# Fitting a helical minibinder to a DUF2129 sheet

An exposed β-sheet poses a mixed chemical problem. On this DUF2129 domain-containing protein from Thermoactinomycetaceae, aromatic and aliphatic side chains lie among charged and polar ones, so a binder must cover greasy surface without stranding groups that need water or a hydrogen-bond partner.

Target sequence: MSIEIAERLGLAVWVKDLKAARSLGRMGNIHYVSKRLKYVFLYIDGRKADRMIPRIERMPFVTRVERSLRRELATEFHS

Starting minibinder, 86 residues: MSKLQKAFIKYVKAYENGSSKIEEILDEVIKAFFKAKSPPSDLDFLMVIAAIYLFNGEISETVKNYKNKKEVLKLAKKLVKLIKSQ

The predicted pose of the binder on its target:
């Protein structure tokens, strides 16, 4: 039993309304929907993240989007 | 031991015991995954995916590859042993 784990980015998408959150399945693979806390754990291709996250954040039912990682933050000492 | 590892161990124990708090503990696992201070490892993803599968059985294409909760529980217990042996 194995799981392919490459170039994946996990998103926690906090939502006002779970019924509308179904459309997030068009943006990526839904791993979990928390009815208790109203979030969707969504998996997307990390290479598409820069385009996809702003689109998700603009959806009217989305409160906020939280990433699983800091891929690009290691450059803070660059400037 | 990371917060994610601690939450995962708690989850597996709660799952085996038939705890009524299993969904709350799953939320703890997922929160710990997103609040980690380092990029998630392959092991971190595997822990989270296994926990979700045990809870729900079928959520995504990735999780659909596991058709048997009994086999996923065996994996989860091996992961617990691995974590504790470090």
């Amino acid at each position: 039993m194995s799981i392919e784990i490459a170039e994946r980015l996990g998103l926690a998408v906090w939502v006002k309304d779970l019924k509308a959150a179904r459309s997030l399945g068009r943006m990526g693979n839904i791993h979990y929907v928390s009815k208790r806390l109203k979030y969707v754990f969504l998996y997307i291709d990390g290479r598409k993240a820069d385009r996809m996250i702003p689109r998700i954040e603009r959806m009217p039912f989305v409160t906020r989007v939280e990433r699983s990682l800091r891929r690009e933050l290691a450059t803070e000492f660059h400037s | 031991m990371s917060k994610l590892q601690k939450a995962f161990i708690k989850y597996v124990k709660a799952y085996e015991n038939g705890s009524s708090k299993i969904e709350e503990i799953l939320d703890e696992v997922i929160k710990a995954f997103f609040k980690a201070k380092s990029p998630p490892s392959d092991l971190d993803f595997l822990m989270v995916i296994a926990a979700i599968y045990l809870f729900n059985g079928e959520i995504s294409e990735t999780v659909k590859n596991y058709k048997n909760k009994k086999e996923v529980l065996k994996l989860a217990k091996k992961l617990v042993k691995l974590i504790k042996s470090q």

All structures and binding outcomes here were predicted computationally, and none was measured in an experiment. Each mutant was made from the working design, the best variant up to that point, and compared with it. Residues belong to the binder unless marked as the target's.

## Helix 2 and the loops

The first mutant combined D to V at position 27 with I to L at position 30. D27 had hydrogen-bonded to target S34 and Y39 and formed a salt bridge with target R36, while I30 lay against target Y32 and Y39. The predicted effect was strongly negative, and no reliable binding pose emerged. Valine cannot replace a carboxylate's polar bonds, a likely cause, though the leucine may have contributed.

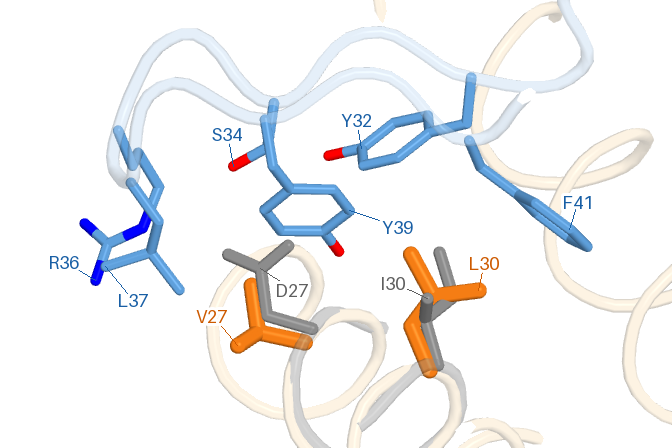
D to V at position 27 and I to L at position 30 are overlaid on the earlier pose near target Y32, S34, R36 and Y39, with old side chains gray, new ones orange and target residues blue. In every panel, a dashed line is a polar contact in that particular model; the discussion ignores those that don't recur across predictions.

F to L at position 34 changed a ring that lay across target G10, L11, A12, F41 and E66 through S68. This mutant was expected to be a much weaker binder. Its placement was uncertain; the smaller leucine perhaps covered too little of the patch to hold this version of the interface together.

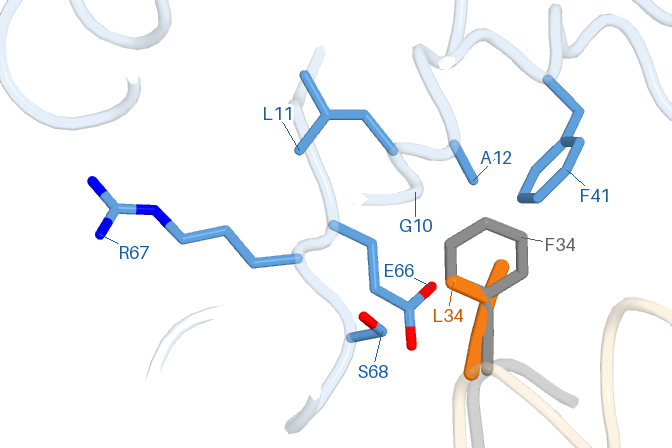
F to L at position 34 is shown with target G10, A12, F41 and S68.

E to Y at position 23 came with P to T at position 40. E23 had rested on target R36, and P40 on target S68 and L69. Predicted binding weakened, with no dependable pose. Losing either an acid near arginine or the proline's loop rigidity could have been responsible.

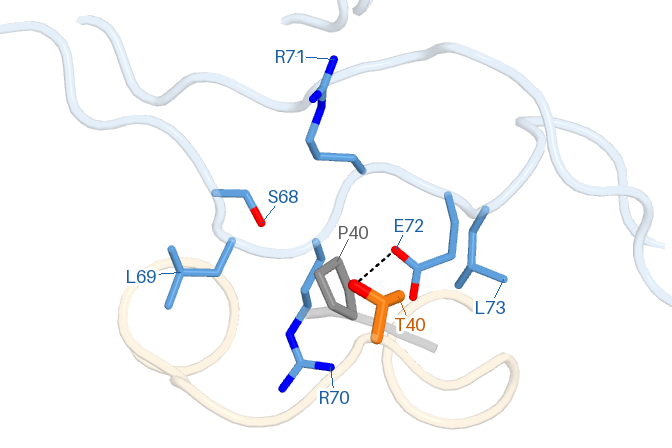
P to T at position 40 is shown beside target S68 through L73.

L to Y at position 26 and I to A at position 30 altered two residues touching target Y32. The computed effect was large and negative, and the complex could not be modelled with confidence. Alanine may have left a gap, or tyrosine may have crowded the target's ring.

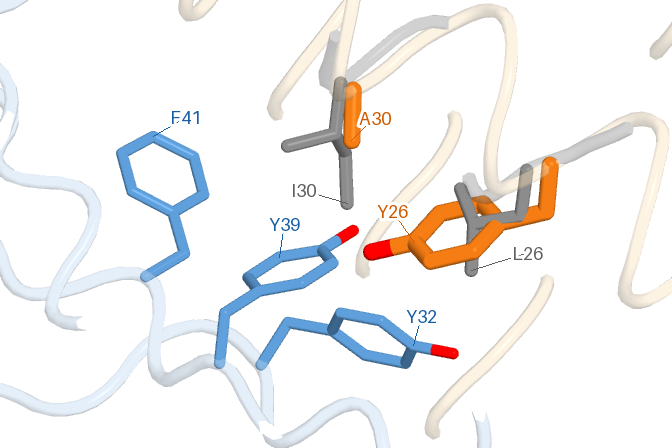
L to Y at position 26 and I to A at position 30 are overlaid on the earlier pose near target Y32, Y39 and F41.

Next, E to A at position 23, beside target R36, was paired with Y to Q at position 66, a loop site that grazed target S2. A much weaker binder was predicted, without a trustworthy pose. The modest original contacts did not explain so large a loss.

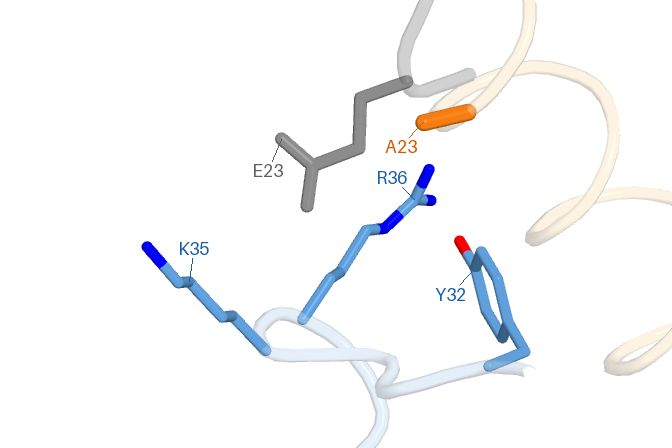
E to A at position 23 is shown with target Y32, K35 and R36.

## The aromatic face of the sheet

F to Y at position 45, where helix 3 touched target I5, accompanied Y to L at position 66, near target S2. The predicted effect was positive, and both substitutions entered the working design. Y45 hydrogen-bonded to target H31 and lay against target Y43, while L66 made no lasting target contact. The new hydroxyl offered a plausible explanation, but the pairing left the credit unassigned.

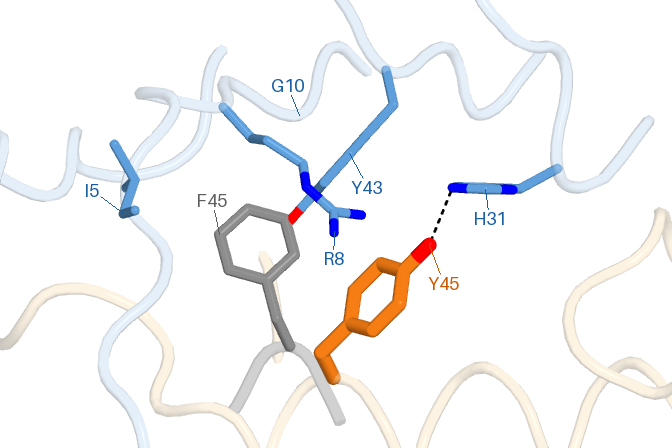
F to Y at position 45 is shown with target I5, H31 and Y43.

L to M at position 26 and F to L at position 33 changed residues contacting target Y32 and target F41 and S68, respectively. The mutant was expected to bind more weakly. M26 still reached target Y32, but L33 kept only target F41, with which V48 lost contact. A smaller residue at position 33 may have loosened the surrounding packing.

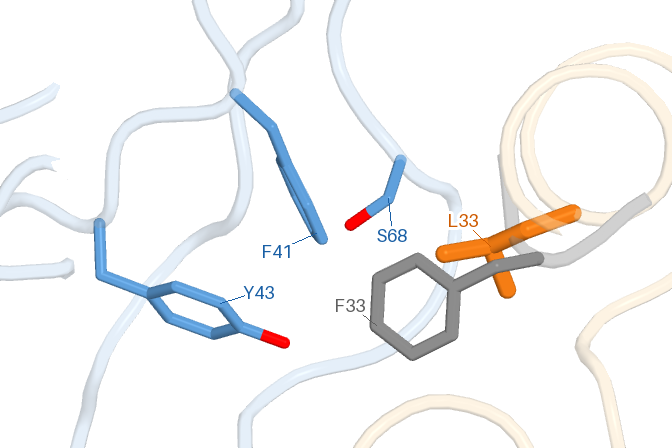
F to L at position 33 is shown with target F41, Y43 and S68.

K to L at position 31 replaced a helix 2 lysine that had no consistent target partner. A much stronger binder was predicted, and the substitution was kept. L31 settled against target W14 and Y39, probably extending the buried hydrophobic surface. A position without contacts can still be within reach of useful ones.

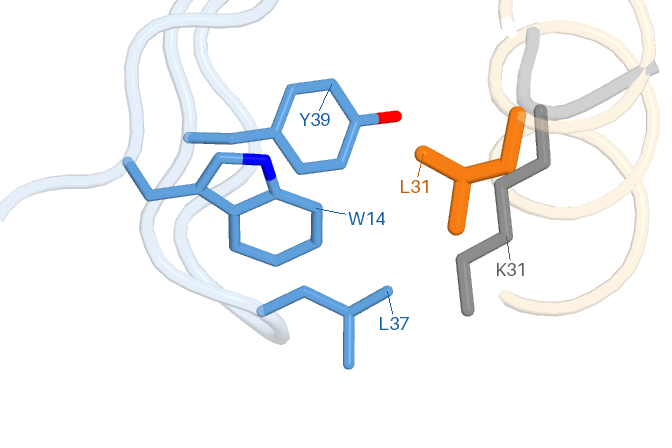
K to L at position 31 is shown with target W14, L37 and Y39.

## Polar groups around the aromatic face

D to S at position 27 was combined with D to E at position 42. D27 had bonded to target S34, R36 and Y39, and D42 had formed a salt bridge with target R71. Predicted binding fell sharply, leaving no credible pose. Serine is shorter than aspartate and uncharged, so it probably could not sustain the network, although its effect was not isolated.

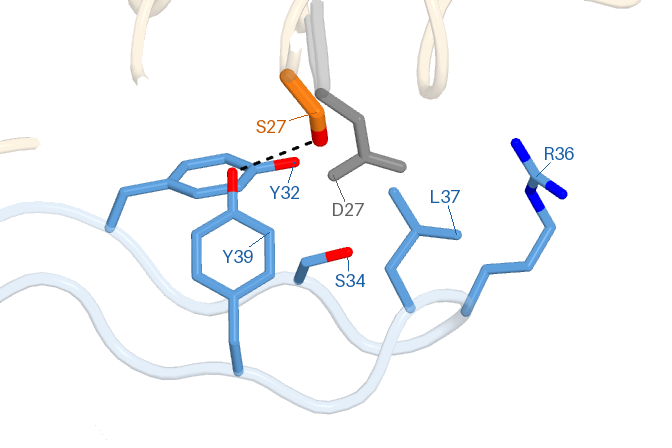
D to S at position 27 is shown with target S34, R36 and Y39.

Y to F at position 45 removed the hydroxyl that bonded to target H31. The predicted effect was neutral, and Y45 stayed. The phenylalanine touched target Y43 and R70, while contacts with that arginine shifted from P39 to F33, P40 and D42. The hydrogen bond thus seemed dispensable here, a caution against crediting it for the earlier gain.

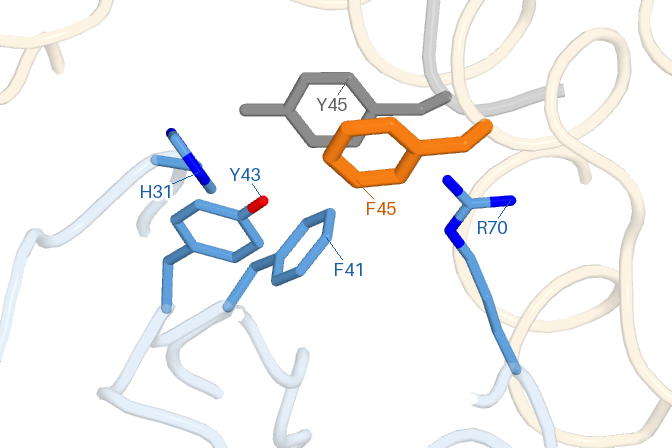
Y to F at position 45 is shown with target H31, Y43 and R70.

Y to F at position 11, in helix 1, and T to S at position 62, in a loop, involved residues without persistent target contacts. Expected binding hardly changed, and neither was retained. S62 gained a hydrogen bond to target N29, which may have done little more than replace a bond to water.

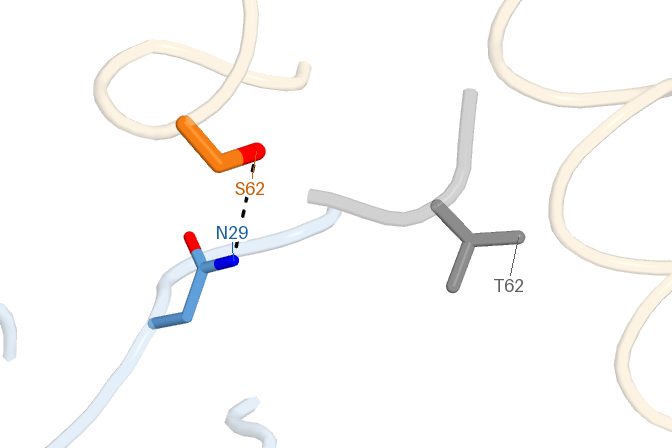
T to S at position 62 is shown near target N29, with the old binder overlaid on the new pose.

K to R at position 35 came with I to D at position 49. The lysine, in helix 2, had no regular partner, while I49, in helix 3, touched target H31. This mutant was expected to be a stronger binder and became the working design. R35 formed a salt bridge with target E66, despite the like charge of target R64 nearby, and D49 hydrogen-bonded to target H31 and Y43. Meanwhile, Y45 lost its contacts with target H31, and L31 parted from target Y39. The new polar pairings apparently outweighed these costs, though either substitution could have supplied most of the benefit.

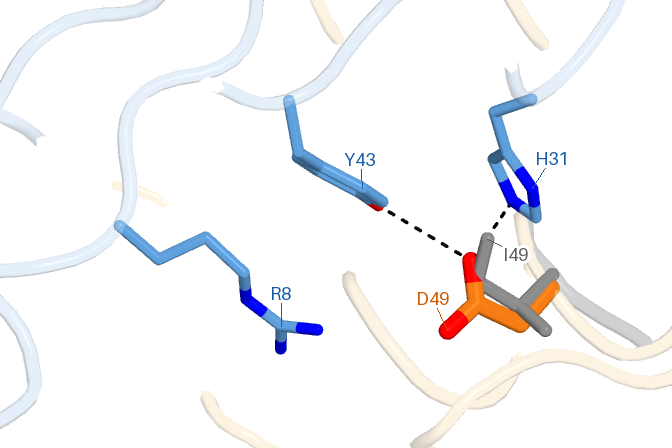
I to D at position 49 is shown with target R8, H31 and Y43.

Another mutant joined D to S at position 27 with Y to W at position 45. D27 had held its network with target S34, R36 and Y39, and Y45 now lay against target R8 and Y43. The predicted effect was strongly negative, and the pose was unresolved. Tryptophan's bulk may have mattered, but the shared outcome of every mutant lacking D27 pointed toward the missing carboxylate.

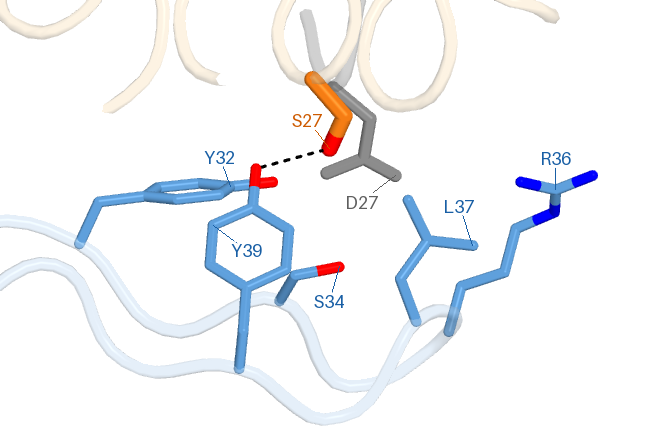
D to S at position 27 is shown among target Y32, S34, R36, L37 and Y39.

## Packing along helices 2 and 3 and their connecting loop

R to V at position 35 and I to L at position 52 replaced the partner of target E66 and a residue nestled against target H31, Y32 and F41. Weaker binding was predicted. L52 kept those neighbours, but V35 made no stable contact and D49 lost its hydrogen bond to target H31. New contacts from D27, L31 and F33 apparently did not make up for the lost polar bonds or the altered branching.

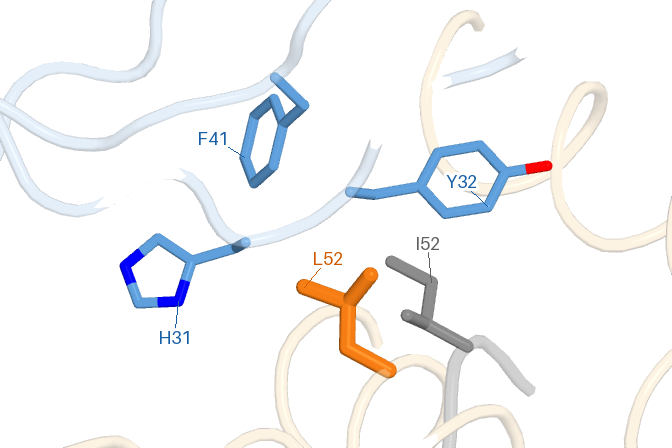
I to L at position 52 is shown with target H31, Y32 and F41.

S to T at position 38 added a methyl group to a loop residue that brushed target L69. Predicted binding was essentially unchanged, so serine remained. Threonine's contact was just as marginal, suggesting that it buried little extra surface.

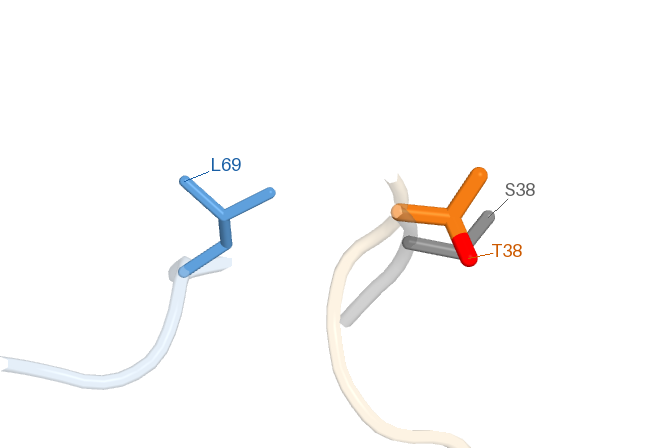
S to T at position 38 is shown beside target L69.

F to L at position 34 was paired with Y to F at position 45. F34 had covered target G10 through A12, F41, R67 and S68, and Y45 had touched target R8 and Y43. The predicted effect was neutral, and the working design stood. L34 kept the same partners, F45 added target I5, D49 gained packing against target Y43, and N56 hydrogen-bonded to the backbone of target H31. Leucine at position 34 had been very costly in the starting design, so the substitutions accumulated since, or the accompanying F45, may have made the ring less necessary.

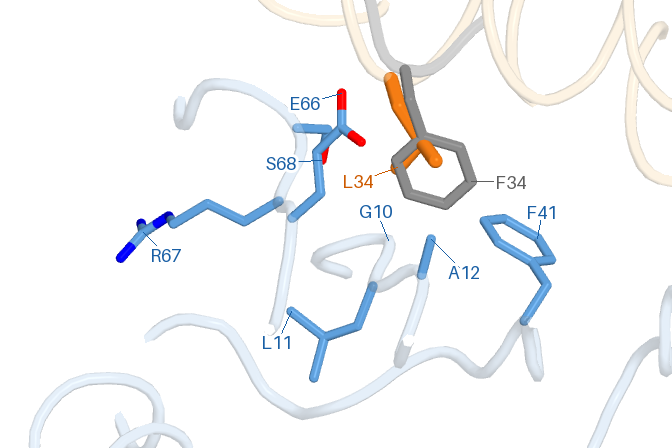
F to L at position 34 is shown among target G10, L11, A12, F41, R67 and S68.

## The whole interface

The best design overall carried K to L at position 31, K to R at position 35, F to Y at position 45, I to D at position 49 and Y to L at position 66. It had a confidently modelled interface and was expected to bind much more strongly than the start.

Final sequence: MSKLQKAFIKYVKAYENGSSKIEEILDEVILAFFRAKSPPSDLDYLMVDAAIYLFNGEISETVKNLKNKKEVLKLAKKLVKLIKSQ

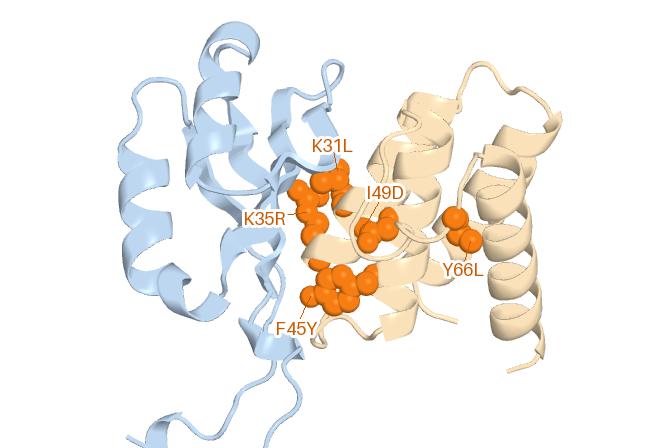
The final complex is shown with the target pale blue, the binder pale orange and side chains that differ from the start as orange spheres.

The predictions favored hydrophobic coverage of target Y32, Y39 and F41, supplied by binder L26, I30, F33, F34, V48, I52 and F55. Leucine at position 31, reaching target W14, gave the clearest single gain. Phenylalanine was the safer choice at position 34, whereas position 45 accepted tyrosine or phenylalanine.

Around this core, they favored matched polar groups: aspartate at position 27 for target S34, R36 and Y39, and, tested together, arginine at position 35 for target E66 and aspartate at position 49 for target H31 and Y43. They argued against removing the position 27 carboxylate, shrinking positions 30 or 33, or replacing E23, R35 or P40, although each of these warnings rested on paired substitutions.